An arginine on a helix of GstB, a glutathione S-transferase from Pseudomonadota, is the landmark of the site considered here. Small alanines lie beside its long, charged side chain, and the rest of the site mixes hydrophobic patches with lysines and acidic residues. The binder is an antibody Fv, made of a VH and a VL domain.

Target sequence: MLKIIGRVTSGNVMKPLWLAEEIGLEYEQIDLGGSFGGNDDPLYRAKNPMGLVPTIDDDGFILWESNTITRYLAAKHAPGTLCPADPQTRAMAETWMDWKLTAINPVMFPIFWGLVRTKPEDRDQGAIDAAIERGITLWGILDKHLANRDYIAGDALTIGDIPLGPQAFRWFELVKDRPAMPNLEAWYARLRARPAYKKICMNPLV

Starting Fv: VH: QITLKESGPTLVKPTQTLTLTCTFSGFSLDESGEEVSWIRQPPGKALEWLASISWNGSKSYNPSLKSRLTVTKDTSKNQVVLTMTNMDPVDTATYYCARLQYYILDYWGQGTLVTVSS VL: DIQMTQSPSSLSTSVGDRVTITCRASQDIPIFVAWYQQKPGKAPKLLIYDASDLQSGVASRFSGSGSGTDFTFTISSLQPEDVATYFCQQDLPYPFTFGQGTKLEIK

Backbone model:
Amino acid sequence: MLKIIGRVTSGNVMKPLWLAEEIGLEYEQIDLGGSFGGNDDPLYRAKNPMGLVPTIDDDGFILWESNTITRYLAAKHAPGTLCPADPQTRAMAETWMDWKLTAINPVMFPIFWGLVRTKPEDRDQGAIDAAIERGITLWGILDKHLANRDYIAGDALTIGDIPLGPQAFRWFELVKDRPAMPNLEAWYARLRARPAYKKICMNPLV
Amino acid sequence: QITLKESGPTLVKPTQTLTLTCTFSGFSLDESGEEVSWIRQPPGKALEWLASISWNGSKSYNPSLKSRLTVTKDTSKNQVVLTMTNMDPVDTATYYCARLQYYILDYWGQGTLVTVSS
Amino acid sequence: DIQMTQSPSSLSTSVGDRVTITCRASQDIPIFVAWYQQKPGKAPKLLIYDASDLQSGVASRFSGSGSGTDFTFTISSLQPEDVATYFCQQDLPYPFTFGQGTKLEIK
């Protein structure tokens, strides 16, 4: 039995959870991190030396890093579909997975933390507004990429979409006053129509 | 139990500013994902969405009316206020507030008829 | 703006009959349609969301279907209390837009 360790409210834990639901993969979700604590437990740190979430336990195989977990589960359970068989298609999908980490995370973190995790009296609105401005630029890059594609790597959902789905929910929920991005909006509408995305990613931000 | 109720003037003269208050209970605009929308219905005509305000203070407006609309909230009082400037007889309508949650208008107030005439 | 074109504009039928109302979007809106019931002098009541999902507390004789641009609302067996105006709404923001309504009457 696959175990997915981490609180369901974590954007990074949502990646393997969403993928598992998309393909009907059986799993046990185990609460850890945030208000549940447990990050510093020596038994947990033996599995995940960073003390972060998610970590998976796949019948004794321990793996951490949510993008790596996403690739692993897709390759094992959805080869040729969620994990593209063609090397060039897979490389393009993985480019956007890496872009999420290097470009999207740095702009979305100040937005999420500032609007969700920081009391109104303690907010740095200037930093939030600056991050939104950078976010408009970066999400606009994905908008242009999606002009001829239903999903990031083509006509179907792949590992390229998975890391960006939880961040898209945050973007559209937290930044209501935004310029039109018709291709990105259409992509997000396609995600919202998926039962797995609705179940895993579309929950109140905490 | 979620309820919403609109209050404000029922008669407004042309060019005046309309101010309507939505008072609600059963949810709070402190809670992530909660929003309140204003929608109007001219007599015998289709509903028209006007504006929404979210738990984090983000606002959205119908582009055709944006220059005339302001929406604000007072989270501690469970109130949302709509202001609409330069009222005209064509703005005569029943004005509703409703809870908007993930793009679904699931609970509506009873509405208040606002007549604009000299 | 996405235009929602609803048909018919009015419908008169008998208790126990099956009622079908259609709604067409001017562009693809996957499943993002809601259906409302509005009785005279009353607020709209949400019946169906996401094209086919029944709102909590709504009778099972109400149903919805469709995707893309063509959507259908059905009352499987009309009851006297179902006399109302029914309308669709697309919820791909912004703006949200509504159909003109279908007035349902009993013969």
């Amino acid at each position: 039995m696959l175990k997915i360790i981490g609180r369901v409210t974590s954007g990074n834990v949502m990646k393997p959870l969403w993928l598992a639901e998309e393909i009907g993969l059986e799993y046990e979700q185990i609460d850890l991190g945030g208000s549940f604590g447990g990050n510093d437990d020596p038994l947990y740190r033996a599995k995940n030396p960073m003390g972060l979430v998610p970590t998976i336990d796949d019948d004794g195989f321990i793996l951490w890093e949510s993008n790596t977990i996403t690739r692993y589960l897709a390759a094992k359970h959805a080869p040729g579909t969620l994990c593209p068989a063609d090397p060039q298609t897979r490389a393009m999908a993985e480019t956007w997975m890496d872009w999420k980490l290097t470009a999207i995370n740095p702009v979305m973190f100040p937005i999420f933390w500032g609007l969700v995790r920081t009391k109104p009296e303690d907010r740095d609105q200037g930093a939030i507004d600056a991050a939104i401005e950078r976010g408009i630029t970066l999400w606009g890059i994905l908008d242009k990429h999606l002009a001829n594609r239903d999903y990031i790597a083509g006509d179907a959902l792949t590992i390229g979409d998975i890391p960006l789905g939880p961040q898209a929910f945050r973007w559209f929920e937290l930044v209501k006053d935004r310029p039109a991005m018709p291709n990105l909006e259409a992509w997000y509408a396609r995600l919202r129509a998926r039962p797995a995305y609705k179940k895993i990613c579309m929950n109140p931000l905490v | 139990q979620i309820t919403l109720k609109e209050s404000g003037p029922t008669l407004v003269k042309p060019t005046q500013t309309l101010t309507l208050t939505c008072t609600f209970s059963g949810f709070s605009l402190d809670e992530s994902g909660e929003e309140v929308s204003w929608i109007r219905q001219p007599p015998g005509k289709a509903l028209e969405w006007l504006a929404s305000i979210s738990w984090n203070g983000s606002k959205s407006y119908n582009p055709s009316l944006k220059s005339r609309l302001t929406v604000t909230k007072d989270t501690s009082k469970n109130q949302v206020v709509l202001t609409m400037t330069n009222m005209d007889p064509v703005d005569t309508a029943t004005y509703y507030c409703a809870r908007l949650q993930y793009y679904i208008l699931d609970y509506w107030g009873q509405g208040t008829l606002v007549t604009v005439s000299s | 703006d996405i235009q929602m074109t609803q048909s018919p504009s009015s419908l008169s039928t008998s208790v126990g009959d099956r009622v079908t109302i259609t709604c067409r979007a001017s562009q693809d809106i996957p499943i993002f349609v809601a259906w409302y019931q509005q009785k005279p002098g009353k607020a709209p009541k949400l019946l169906i969301y996401d094209a086919s999902d029944l709102q909590s507390g709504v009778a099972s004789r109400f149903s919805g279907s469709g995707s893309g641009t063509d959507f259908t609302f059905t009352i499987s067996s009309l009851q006297p209390e179902d006399v109302a105006t029914y309308f669709c709404q697309q919820d791909l923001p912004y703006p949200f837009t509504f159909g003109q309504g279908t007035k349902l009457e009993i013969k």

Numbering runs sequentially along each chain and follows no antibody scheme. Binder residues carry the prefix VH or VL, and residues without a prefix belong to the target. All structures and effects on binding come from computer predictions, and none has been measured.

In the starting complex, the arginine, R192, lies against VH Y103 and VL F32. The neighboring alanines, A189 and A193, are covered by VL I31, VL F32 and VL L92, while VL D50 and VL D53 pair with K198. Elsewhere, VH W55 rests on V116 and L174, and VH N56 hydrogen-bonds to the L174 backbone. Each variant is made from, and compared with, the best design so far, called the template.

The first variant, VH S58Y, is predicted to bind far more weakly than the starting Fv. The serine, in CDR-H2, hydrogen-bonds to the backbone of L174 and sits against K176. With tyrosine there, the complex cannot be modelled reliably, so the new contacts are unknown. A reasonable inference is that the ring is too large for a position so near the target's main chain.

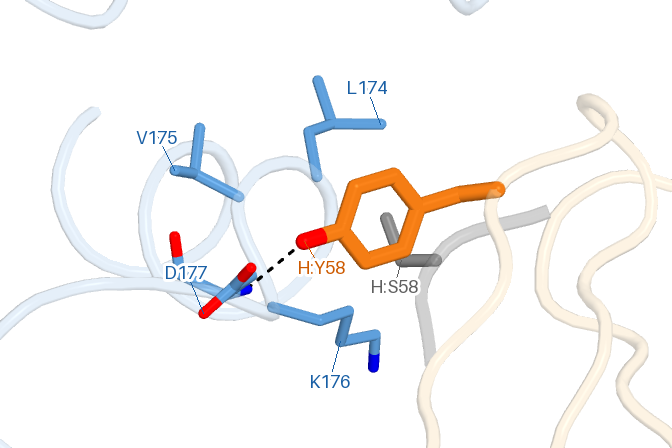
VH S58Y is shown with the old side chain in gray, the new one in orange, and target residues L174, V175, K176 and D177 in blue. Dashes in these pictures mark polar contacts in a single prediction; the text follows the consensus of the predictions, so the two can differ.

With VH Y102L, predicted binding becomes tighter. The tyrosine in CDR-H3 lies against both F169 and E173, whereas leucine keeps only the contact with F169. A compact, nonpolar side chain may suit that phenyl ring while leaving the charged glutamate more room. This variant becomes the template.

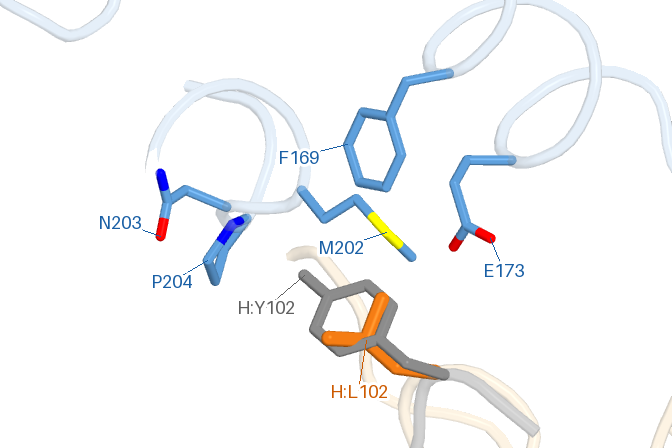
VH Y102L is shown near target residues F169, E173, M202 and P204.

At the same position, VH L102H is predicted to bind much more weakly. Leucine's hydrophobic contact with F169 is given up, and no dependable structure shows what histidine does instead. Since both tyrosine and histidine fare worse than leucine, the position seems to prefer an aliphatic group to a ring bearing polar atoms. Leucine stays.

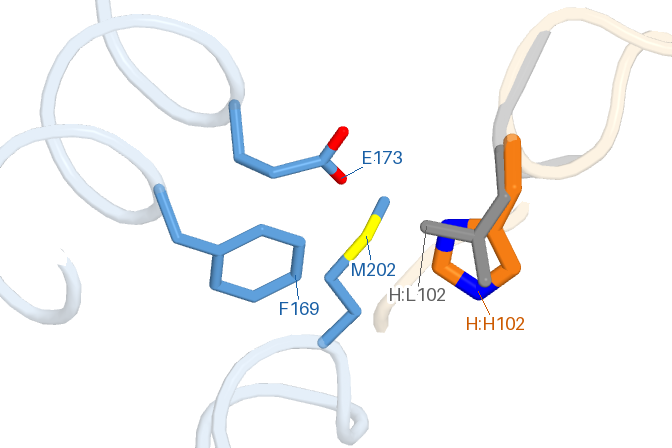
VH L102H appears with target residues F169, E173 and M202.

The mutation VH E35Y greatly weakens predicted binding. This CDR-H1 glutamate has mixed surroundings, forming a salt bridge with K176 while lying close to the like charge of E173. Tyrosine removes the charge and adds bulk. Either change could be responsible, and the modelled complex is too uncertain to distinguish them.

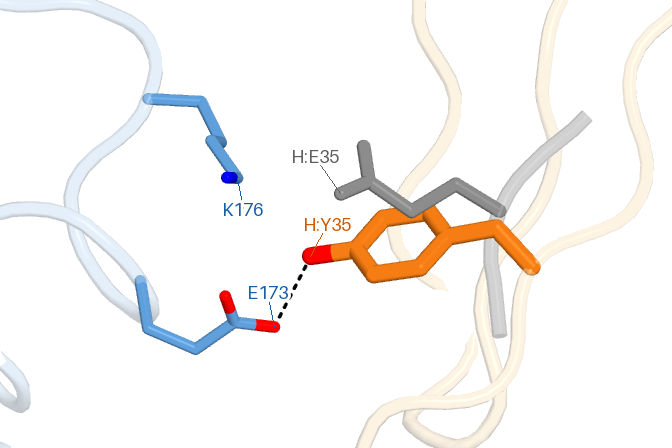
VH E35Y is drawn beside target residues E173 and K176.

VH E35T is also expected to bind far more weakly than the template. Again there is no trustworthy placement of the Fv, but threonine is small, so bulk cannot readily explain both results. What the replacements share is the loss of the carboxylate. The attraction to K176 therefore appears to outweigh any repulsion from E173, and the glutamate is retained.

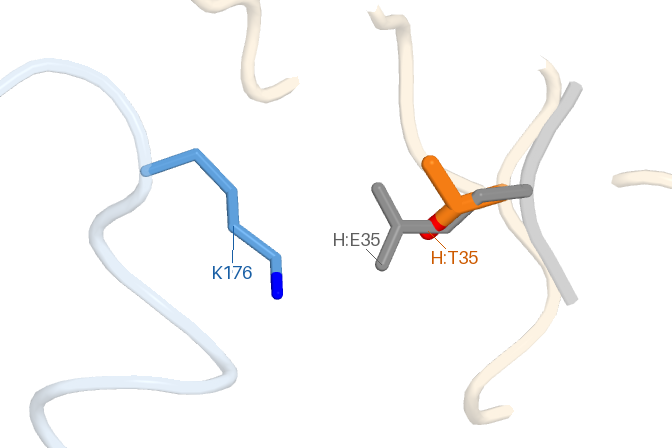
VH E35T is shown with target residue K176.

In CDR-L3, VL D91Y is predicted to bind more weakly. Aspartate only grazes R192, and tyrosine does no more, so the contacts do not explain the difference. Losing a negative charge in the vicinity of the arginine is one possible cause. The template is unchanged.

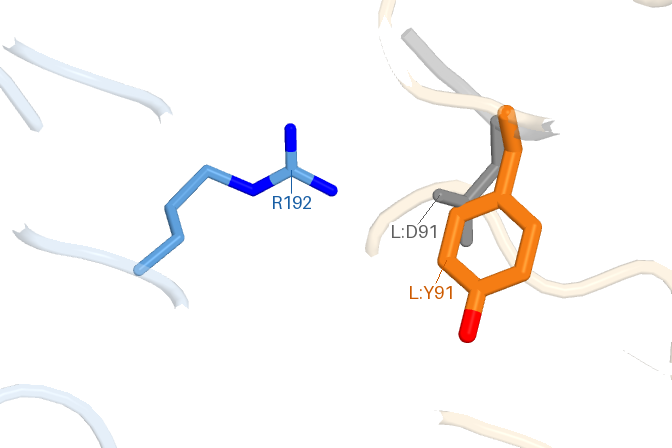
VL D91Y appears beside target residue R192.

Further along that loop, VL Y94D gives a variant predicted to bind more tightly. Tyrosine makes only marginal contact with K176, and aspartate lies just within reach of both K176 and R178. An acidic group near these basic residues may be attracted to them even without a salt bridge. Other contacts shift too: the hydrogen bond from VH S58 moves from the backbone of L174 to that of K176, and VL D53 loses its salt bridge with K198. The mutation is carried forward alongside VH Y102L.

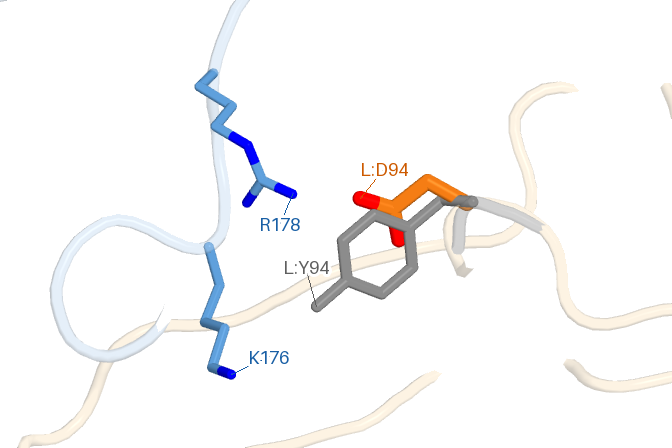
VL Y94D is shown with target residues K176 and R178.

Much weaker binding is predicted for VH S32G. The CDR-H1 serine hydrogen-bonds to the backbone of L205, the target's C-terminal residue, whereas glycine merely brushes P204 and L205. The bond between VH S58 and the K176 backbone also disappears. The serine probably helps to secure this edge of the interface, and glycine may additionally loosen the loop. Serine is kept.

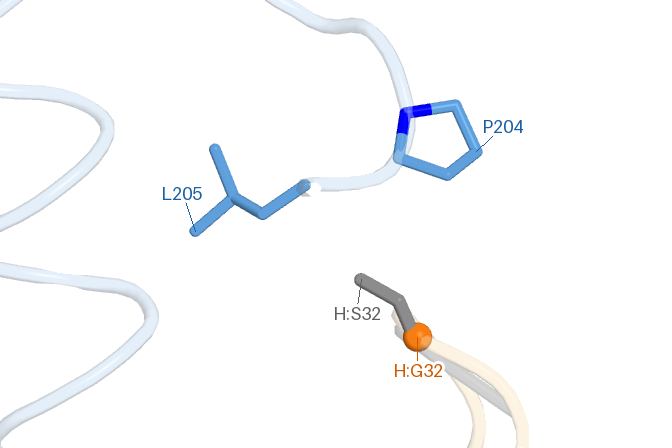
VH S32G is drawn near target residues P204 and L205.

VL L92Y leaves predicted binding about the same. In the template, this CDR-L3 leucine has only glancing contact with A189 and R192. Tyrosine settles against A186 and A189, and its backbone hydrogen-bonds to R192. The added contacts bring no evident advantage, a reminder that a fuller interface is not necessarily a better one. The template keeps its leucine.

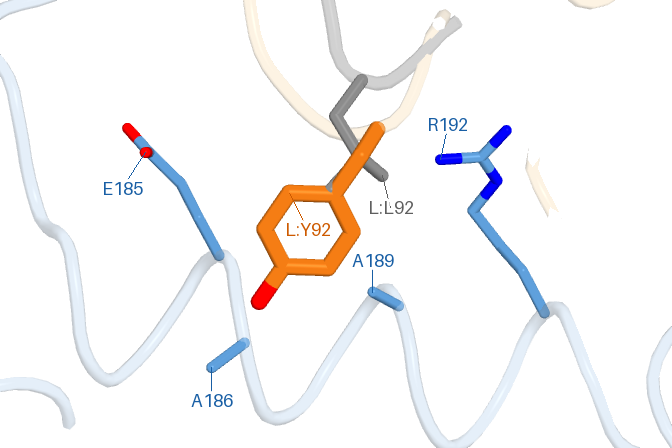
VL L92Y appears with target residues E185, A186, A189 and R192.

Back in CDR-H2, VH S58G is predicted to bind more tightly. Serine at this stage rests on K176 and hydrogen-bonds to its backbone, while glycine scarcely reaches that residue. The contacts alone do not account for the gain. Taken with the tyrosine variant, however, the result suggests that small size matters more here than the hydrogen bond, perhaps because glycine lets the loop adopt a more comfortable shape. Glycine joins the template.

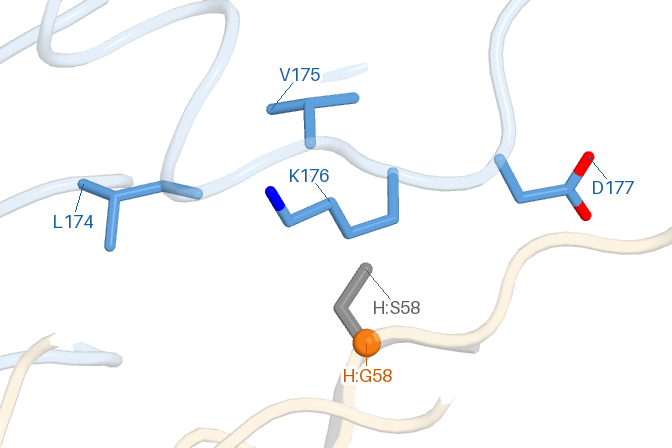
VH S58G is shown alongside target residues L174, V175, K176 and D177.

For VH S32Y, the prediction is far weaker binding. The template's serine fits against P204 and hydrogen-bonds to the L205 backbone, but the tyrosine variant yields no reliable arrangement of the complex. Its hydroxyl sits at the end of a large ring and probably cannot stand in for that of serine. With glycine also disfavored, the position appears to need a side chain that is both short and able to hydrogen-bond, and serine remains.

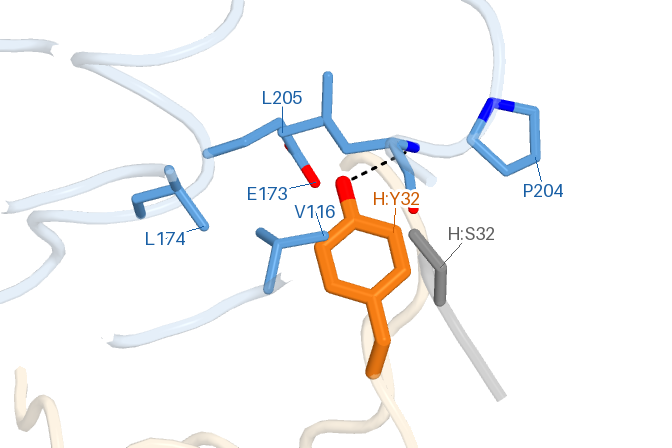
VH S32Y is drawn among target residues V116, E173, L174, P204 and L205.

In CDR-L1, VL P30L tightens predicted binding. Proline contacts A189, and leucine extends that contact to R190, plausibly covering more of the helix with nonpolar surface. In the same model, VH N56 regains the hydrogen bond to the L174 backbone that it had at the start, and VL D53 again pairs with K198, although VL D94 comes close to the like charge of E185. The benefit may thus reflect a small adjustment of the whole Fv as well as local packing. This variant is the new template.

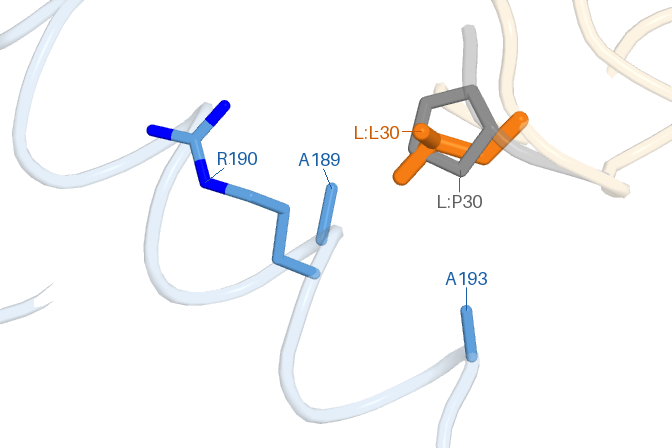
VL P30L is shown with target residues A189, R190 and A193.

VL F32D, in the same loop, is predicted to bind far more weakly. Phenylalanine spreads across A189, R192 and A193, and aspartate trades this packing for a salt bridge with R192. The hydrogen bonds that the backbones of VL D91 and VL L92 now make to R192 in the template are lost, as is the bond from VH N56 to L174. A complementary charge seems a poor substitute for a ring that covers the alanines and may hold the arginine in position. The mutation is set aside.

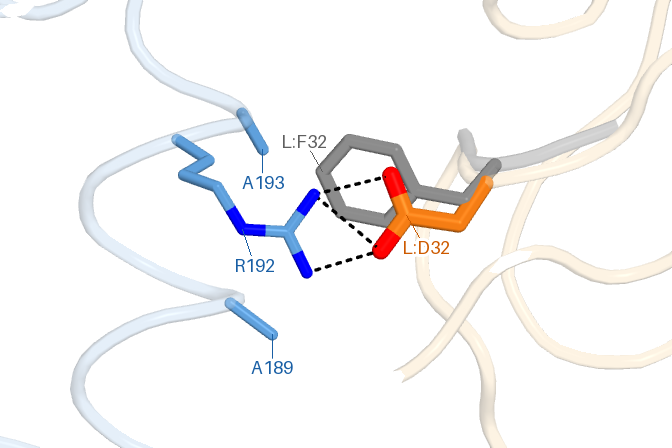
VL F32D appears beside target residues A189, R192 and A193.

With VL D91W, predicted binding is again much weaker. The aspartate's backbone hydrogen bond to R192 gives way to packing of tryptophan against the arginine. VH N56 also loses its bond to L174, and the separation of VL D94 from E185 evidently does not compensate. Tyrosine and tryptophan both remove a negative charge and add a large ring, so either feature could underlie their results. Aspartate is retained.

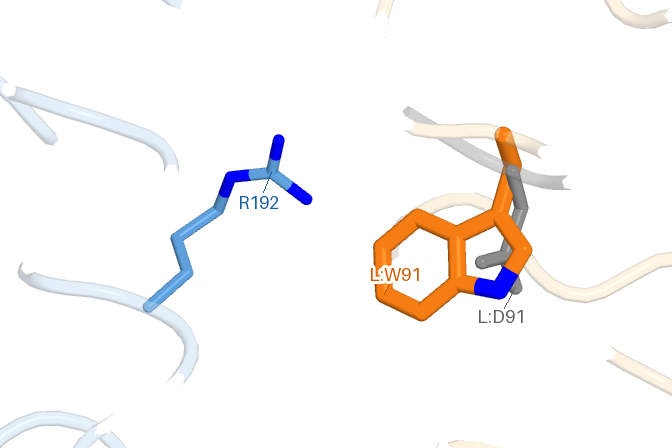
VL D91W is drawn next to target residue R192.

The variant VL F32Y is predicted to bind far more weakly, although it adds only a hydroxyl group. The ring still lies on A189, R192 and A193, and tyrosine gains hydrogen bonds to the backbones of the alanines. However, VL D91 and VL L92 lose their backbone bonds to R192, and VL D53 parts from K198. The aspartate replacement disrupts the same bonds to R192, which suggests that a polar group at this position unsettles the arrangement around the arginine. Phenylalanine stays.

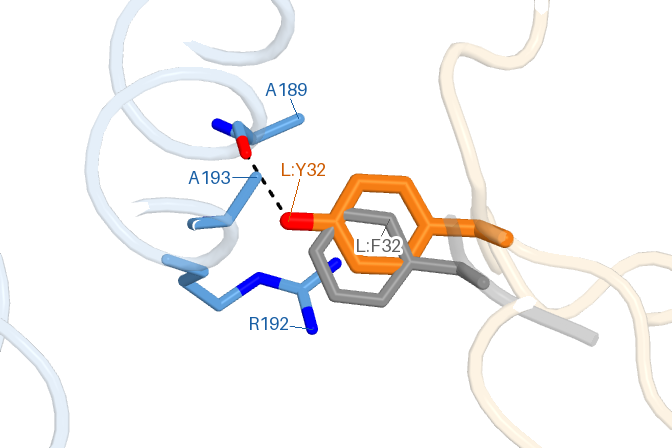
VL F32Y is shown against target residues A189, R192 and A193.

The best design of the series combines VH S58G+Y102L with VL P30L+Y94D. It is predicted to bind far more tightly than the starting Fv, and its interface is modelled with confidence.

Final Fv: VH: QITLKESGPTLVKPTQTLTLTCTFSGFSLDESGEEVSWIRQPPGKALEWLASISWNGGKSYNPSLKSRLTVTKDTSKNQVVLTMTNMDPVDTATYYCARLQLYILDYWGQGTLVTVSS VL: DIQMTQSPSSLSTSVGDRVTITCRASQDILIFVAWYQQKPGKAPKLLIYDASDLQSGVASRFSGSGSGTDFTFTISSLQPEDVATYFCQQDLPDPFTFGQGTKLEIK

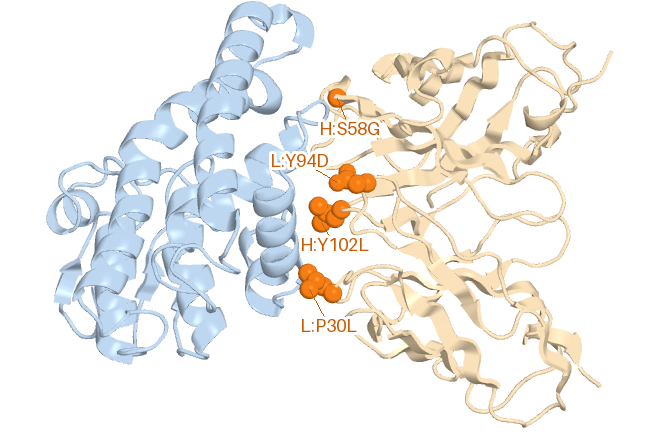
The whole final complex is shown with the target in pale blue, the Fv in pale orange, and VH S58G+Y102L and VL P30L+Y94D as orange spheres.

The predictions favor a binder that covers the helix around R192 with nonpolar side chains: leucine at VL 30 and, especially, phenylalanine at VL 32. The arginine itself is met by backbone hydrogen bonds from VL 91 and VL 92. Aspartate is preferred at the first of these positions, while the second accepts leucine or tyrosine. Across the rest of the site, the favored residues are leucine at VH 102 against F169, serine at VH 32 for the L205 backbone, and glycine at VH 58. Negative charge suits VH 35, which pairs with K176, and the more peripheral VL 94. Packing by VH W55, VH Y103 and VL I31, the hydrogen bond from VH N56, and salt bridges from VL D50 and VL D53 complete the modelled interface, although no variant tests these positions.

The changes to avoid, on the same predictions, are large rings at VH 32, VH 58 and VL 91, polar groups at VL 32 and VH 102, and removal of the VH 35 charge or the VH 32 hydroxyl. A new hydrogen bond or salt bridge appears to be worth little on this target if it comes at the expense of the contacts already surrounding R192.